Binder mutations against a phosphohydrolase

The binder, a helical miniprotein of 82 residues, covers a patch of helices and neighbouring loops on a phosphohydrolase, where nonpolar side chains lie among acidic and other polar ones. All structures and outcomes here come from comparing computed models, not from measurements.

Target sequence: MYRINTYYGHTIDYIKPDPNEIDIRDIAHNLSFENRFIGQTAEPYSVAQHCVLGSYIFEEMGLPELAFLFLLHDAAEAYLKDIPTPLKHLLSEPYRNIEDRFNLAIHQRFNVEYKKLPAIKSMDLSMLATEKEQLLPPASVEWPQLKGVSPANIAIVFWQPHQAESAYLAQFKHLTEILNYGDK

Starting binder sequence: MSEEELKRLLKAAREIIEILKGKPKEDYYRIFKEYMKKHFGPEIEKDEDFIQLFYIFVMQNLMKGEDPNENNKPLLRQVLGL

Computed backbone of the complex, before any changes:
């Protein structure tokens, strides 16, 4: 069986995720319990907090459409977990196909186009540089993907899961309203 | 991208930052795009990825209170996919 039940009462099929079963409350809940860096920070640091902080920066720049897309860019991890990139490479194309199907279903649910934008990647790398600098122990090995990447001008204060969940939902609602993305 | 093009973009970034400092934040992206169209031609806006990436670069420097300079060339080349 390739199905699970979610906290808010939906059924998710891992072969063919149904956009009608995707609920932003499940996403916010699950991402707030999903810690980045496979738990290698001194305190838990959620995927939800990461998405919200980058979304806030895009909104501060006057780019609310990108802020909305950044909020959603890791939403598939609500169902697939935050898998380290080296492990994703070993899992190869079968995993990437599942991840792409989830991203497509999520973006369809919220009426936005799923595509890989360089601007989203740029902010994701800026956030990664910020998080590495502030949240991870010093490393003896350079991270080549961060060479020349500018950390964001923010100070990260660890959020508890309920804070991250609330902030995620609030940012989603806020951006939906200003972009006139109304969904009843 | 040539060395001369990178210097031209760095100069534009510095000029844009100075222009934006006296303006309301809600006008920043519009003013940025007008500057780019005026100084680089109307075709520049057709490359949405370039425009967004360069704007992000400009805004990152503005938000840190830093002026872009020659030390930013590697980052600018990387950000623009050059």
């Amino acid at each position: 069986m390739y199905r699970i039940n979610t906290y808010y009462g939906h059924t998710i099929d891992y072969i063919k995720p149904d956009p009608n079963e995707i609920d932003i409350r499940d996403i916010a809940h699950n991402l707030s319990f999903e810690n980045r860096f496979i738990g290698q920070t001194a305190e838990p640091y959620s995927v939800a907090q990461h998405c919200v902080l980058g979304s806030y920066i895009f909104e501060e720049m006057g780019l609310p459409e990108l802020a909305f897309l950044f909020l959603l860019h890791d939403a598939a991890e609500a169902y697939l977990k935050d898998i380290p990139t080296p492990l994703k490479h070993l899992l190869s194309e079968p995993y990437r196909n599942i991840e792409d199907r989830f991203n497509l279903a999520i973006h369809q649910r919220f009426n936005v186009e799923y595509k890989k934008l360089p601007a989203i990647k740029s902010m994701d790398l800026s956030m990664l540089a910020t998080e590495k600098e502030q949240l991870l122990p010093p490393a003896s090995v350079e991270w080549p993907q961060l060479k020349g990447v500018s950390p964001a001008n923010i100070a990260i204060v660890f959020w508890q899961p309920h804070q991250a969940e609330s902030a995620y939902l609030a940012q989603f609602k806020h951006l939906t309203e200003i972009l006139n993305y109304g969904d009843k | 991208m040539s060395e001369e093009e990178l210097k031209r973009l760095l100069k534009a970034a510095r000029e844009i930052i100075e222009i934006l400092k006296g303006k309301p934040k809600e006008d920043y992206y519009r003013i940025f795009k007008e500057y780019m169209k005026k100084h680089f031609g109307p075709e520049i806006e057709k490359d949405e990825d370039f425009i967004q990436l360069f704007y992000i670069f400009v805004m990152q420097n503005l938000m840190k209170g830093e002026d872009p300079n020659e030390n930013n060339k590697p980052l600018l080349r990387q950000v623009l996919g050059l």

The starting design is the first running best, and a mutation is carried forward only where stated.

1. Problem: Is D49->R predicted to let the binder engage the target more strongly? Solution: No, far less strongly. In binder helix 4, D49 rests against target P118. With arginine, the model cannot place the binder reliably. The longer side chain or reversed charge may be responsible, but there are no dependable new contacts to judge from.

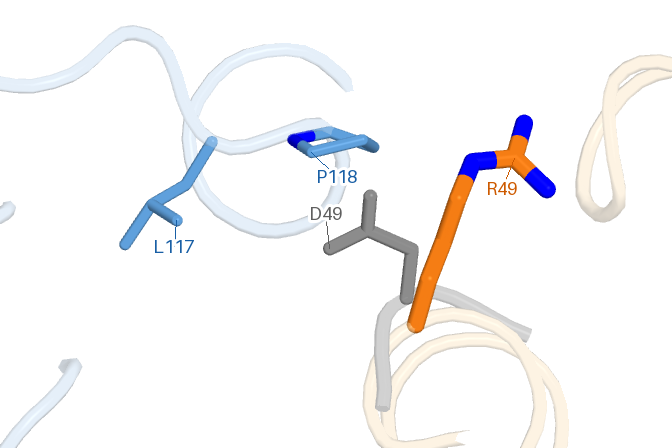
D49->R near target L117 and P118, with the old side chain gray, the new one orange and target residues blue. Only one of the repeated predictions is pictured each time, with dashes for its possible hydrogen bonds; the description keeps to bonds found in a majority of the models.

2. Problem: Is A13->F + G65->N expected to increase affinity for the target? Solution: No; a decrease is expected. Binder position 13 lies in helix 1 and position 65 in a loop. Neither holds a steady contact with the target before or after, so contacts do not explain the loss.

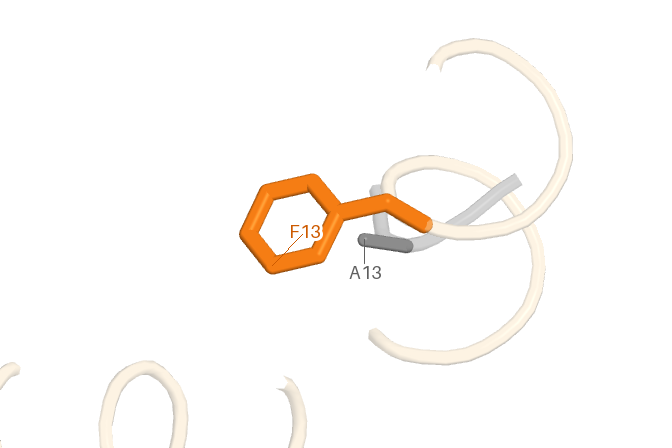
A13->F, with no target residue near enough to draw.

3. Problem: Does the I56->N variant bind better or worse than the running best in the model? Solution: Far worse; predicted binding drops sharply. I56, in binder helix 4, nestles against target F58, M61 and A119, whereas the asparagine variant has no reliable placement. A polar amide probably suits this nonpolar patch poorly.

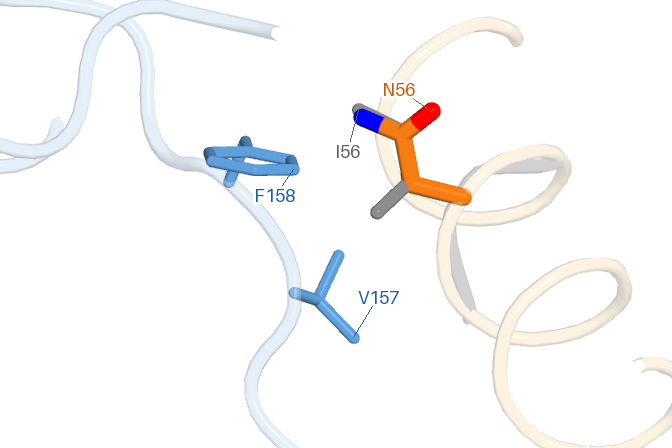
I56->N, with the old binder overlaid on the new pose and target V157 and F158 drawn.

4. Problem: Will Y28->L strengthen the binder's modelled hold on the target? Solution: Yes, a stronger hold is predicted. Y28, in binder helix 2, has no consistent target contact, while leucine grazes target E60 and M61. Elsewhere, binder Q60 gains a hydrogen bond to target S126, so the benefit may come indirectly from how the binder settles. L28 is carried forward.

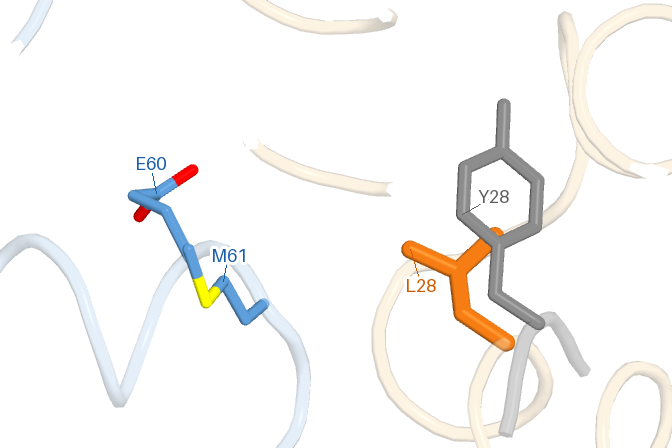
Y28->L beside target E60 and M61.

5. Problem: Is K64->V + L75->A expected to raise affinity? Solution: Yes, an increase is expected. In binder helix 4, K64 hydrogen-bonds to target S150 and the P151 backbone and lies against target N153; valine keeps only the N153 contact. In helix 5, L75 presses on target G148, while alanine just brushes G148 and S150. Binder Q78 gains contact with target V149. Smaller side chains may accommodate this target loop better, though neither mutation can be credited alone. Both are carried forward.

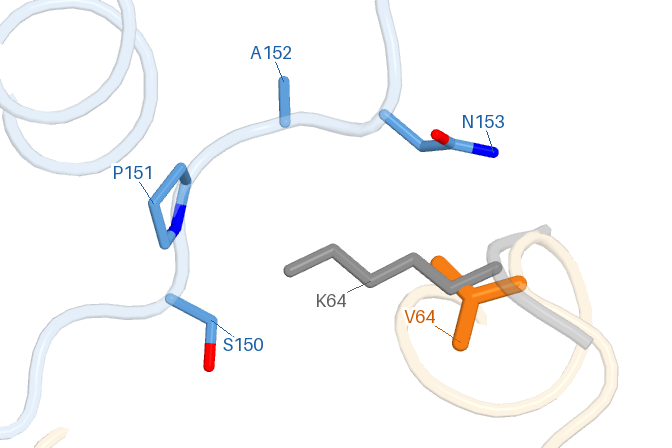
K64->V beside target S150, P151, A152 and N153.

6. Problem: Suppose you could order the M63->F variant. Is it predicted to bind better or worse than the running best? Solution: Worse; predicted binding drops. M63, in binder helix 4, contacts target M61. Phenylalanine also reaches target E60 and makes a backbone hydrogen bond to target N153. These added contacts do not explain the decline; perhaps flexible methionine fits more comfortably than a rigid ring.

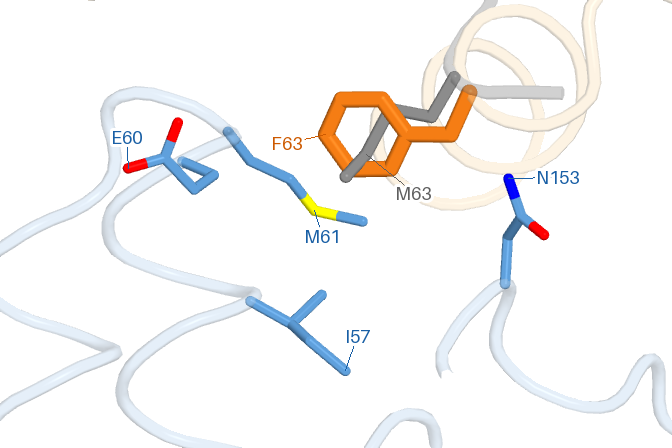
M63->F among target I57, E60, M61 and N153.

7. Problem: Will I51->L let the binder engage the target more strongly in the model? Solution: Yes, stronger engagement is predicted. Although it lies in binder helix 4, this position makes no lasting target contact with either side chain. Leucine generally favors helices more than isoleucine does and may steady this one, but the contacts offer no explanation. L51 is carried forward.

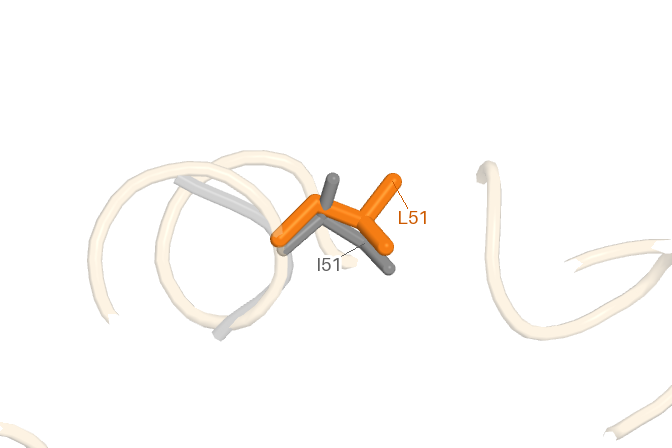
I51->L, with no target residue within drawing range.

8. Problem: Should we expect higher affinity from D49->W? Solution: No; a decrease is expected. Tryptophan in binder helix 4 still meets target P118, but binder K25 stops packing against target E60, and binder Q60 loses its hydrogen bond to target S126. Since arginine also loses ground here, the position may have little tolerance for bulk or for losing its negative charge.

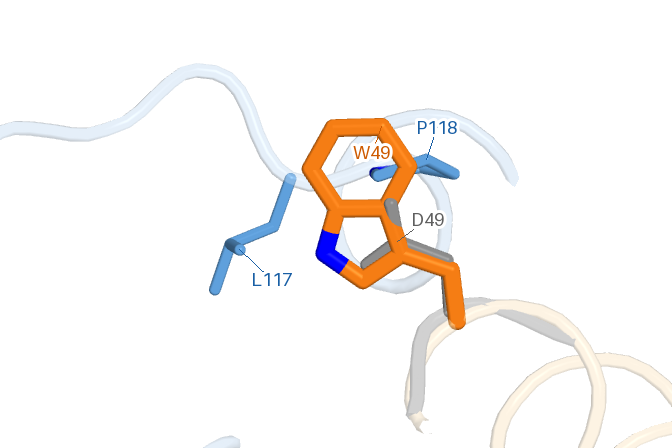
D49->W next to target L117 and P118.

9. Problem: Is the K25->F variant predicted to bind better or worse than the running best? Solution: Far worse; predicted binding falls steeply. K25, in binder helix 2, lies along target E60 and forms a salt bridge with it. Phenylalanine only skims target E60 and G62, and binder Q52 loses contact with target A119. An uncharged ring cannot pair with glutamate, which probably contributes to the loss.

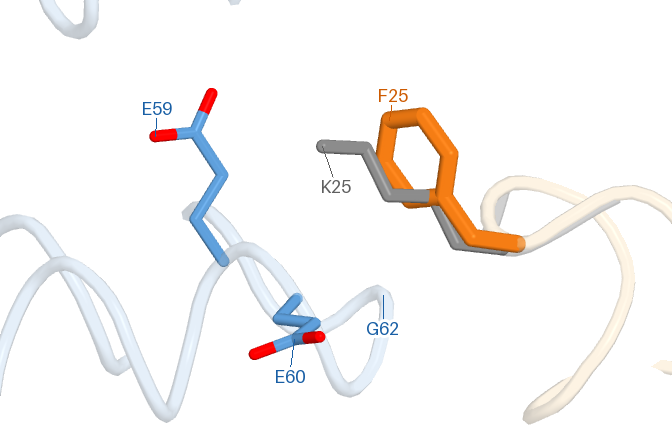
K25->F facing target E59, E60 and G62.

10. Problem: Will L53->E + Q60->S give stronger modelled engagement? Solution: No, much weaker engagement is predicted. Both sit in binder helix 4. Glutamate keeps leucine's contact with target P118 and adds a hydrogen bond to target S122. Serine loses glutamine's bond to target S126 and scarcely reaches target M61. Binder Q52 also parts from target A119, and binder Q78 from target G148 and V149. A charge beside nonpolar surface, the shorter reach of serine, or both could be responsible.

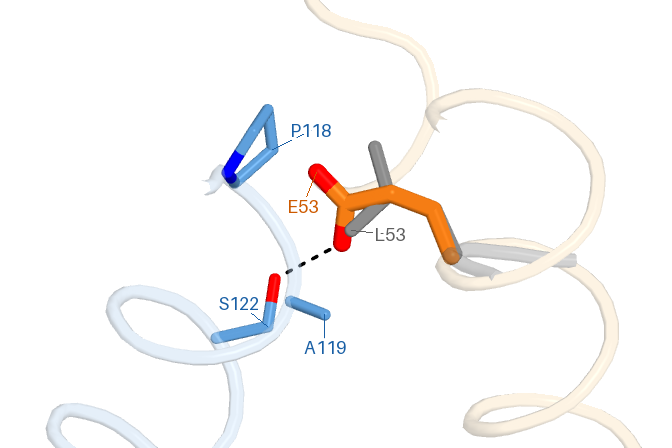
L53->E beside target P118, A119 and S122.

11. Problem: Is A75->Q expected to increase affinity? Solution: No; little or no change is expected. Alanine in binder helix 5 lightly touches target G148 and S150, while glutamine lies against S150 and hydrogen-bonds to it. The new bond may merely replace one with water. The running best keeps A75.

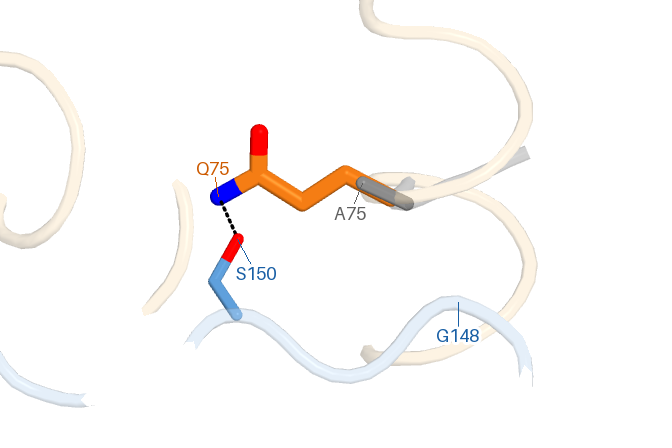
A75->Q near target G148 and S150.

12. Problem: You are weighing an order for Y29->I + Y55->S. Is it predicted to bind better or worse than the running best? Solution: Far worse; predicted binding drops heavily. Y29, in binder helix 2, rests on target L63. Y55, in helix 4, covers target M61 and L63 and hydrogen-bonds to the M61 backbone. With both replaced, the binder's placement becomes uncertain. Losing the rings plausibly removes important packing, but their separate contributions are unknown.

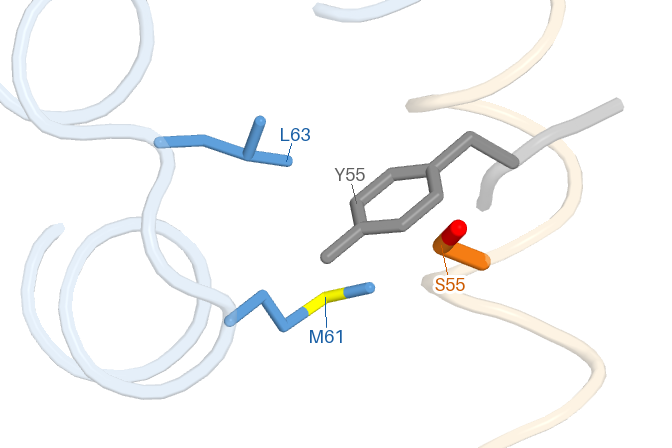
Y55->S with target M61 and L63.

13. Problem: Is K25->R + L53->I predicted to make the binder engage more strongly? Solution: No, far less strongly. Arginine in binder helix 2 contacts target E60 and G62 but lacks lysine's salt bridge, despite keeping its charge. Isoleucine in helix 4 retains the contact with target P118, while binder Q78 loses target V149. The geometry of the charge pair may matter, although the isoleucine could also contribute.

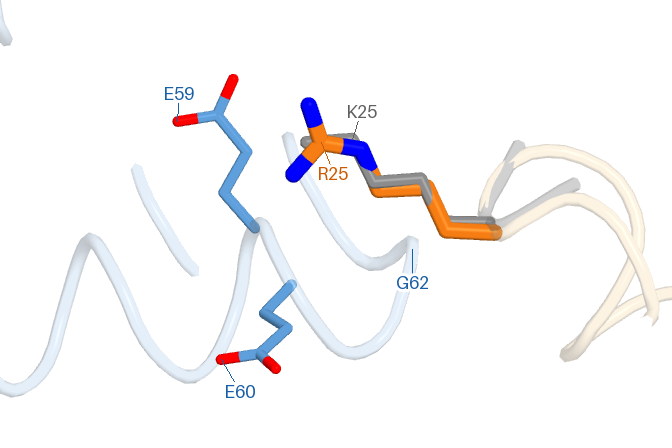
K25->R alongside target E59, E60 and G62.

14. Problem: Is a gain in affinity expected from K25->A + A75->M? Solution: No; a large decrease is expected. Alanine in binder helix 2 gives up the salt bridge and only grazes target E59 through G62. Methionine in helix 5 makes firmer contact with target G148, while binder Q78 trades its packing against target G148 and V149 for a hydrogen bond to the target K147 backbone. The missing salt bridge is a plausible cause, but this pair does not isolate it.

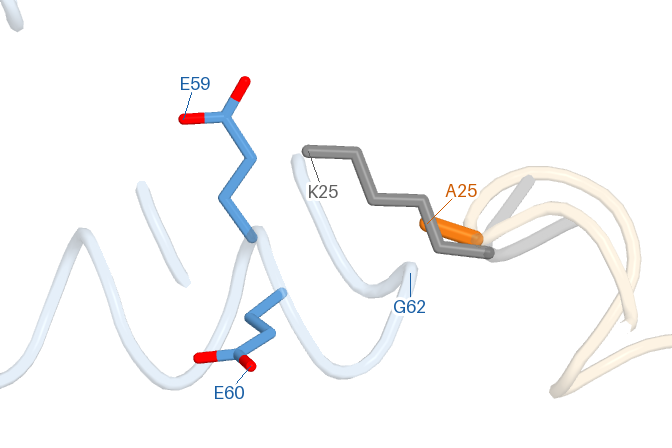
K25->A near target E59, E60 and G62.

15. Problem: Does the K25->H variant bind better or worse than the running best in the model? Solution: Far worse; predicted binding drops markedly. Histidine in binder helix 2 still lies against target E60, but it is shorter than lysine, usually neutral, and forms no salt bridge here. Every replacement tried at this position loses that bridge, suggesting that touching E60 is not enough.

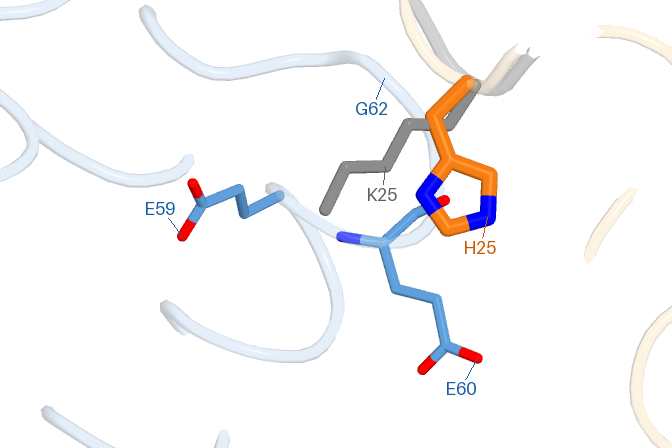
K25->H opposite target E59, E60 and G62.

The best design overall is the one from trial 7, carrying Y28->L + I51->L + K64->V + L75->A. It is predicted to bind far better than the start, and its interface is modelled with confidence.

Final binder sequence: MSEEELKRLLKAAREIIEILKGKPKEDLYRIFKEYMKKHFGPEIEKDEDFLQLFYIFVMQNLMVGEDPNENNKPALRQVLGL

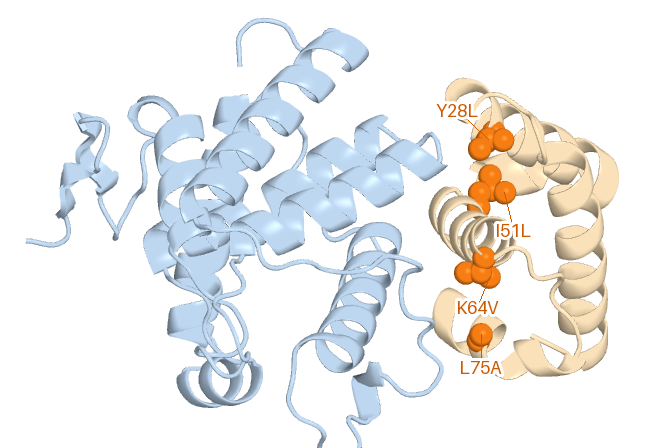
The whole final complex, with the target pale blue, the binder pale orange and side chains that differ from the start as orange spheres.

Against this target, the predictions favor a largely nonpolar face on binder helix 4. I56 meets target F58, M61 and A119, and L53 meets target P118. Binder Y55, M59 and M63 gather around target M61, and binder Y29 joins Y55 over target L63. Around this core, they favor a lysine at binder position 25 paired with target E60 and a small aspartate at position 49. The best design also has binder Q60 reaching target S126 and binder Q78 lying against target G148 and V149.

The predictions further favor leucines at binder positions 28 and 51, despite little or no target contact, and the compact V64 and A75 as a pair, with glutamine about as good at 75. They argue against replacing binder K25, making position 56 polar, adding bulk at 49, putting a ring at 63, or removing both contacting tyrosines. An extra contact or hydrogen bond does not by itself assure better predicted binding.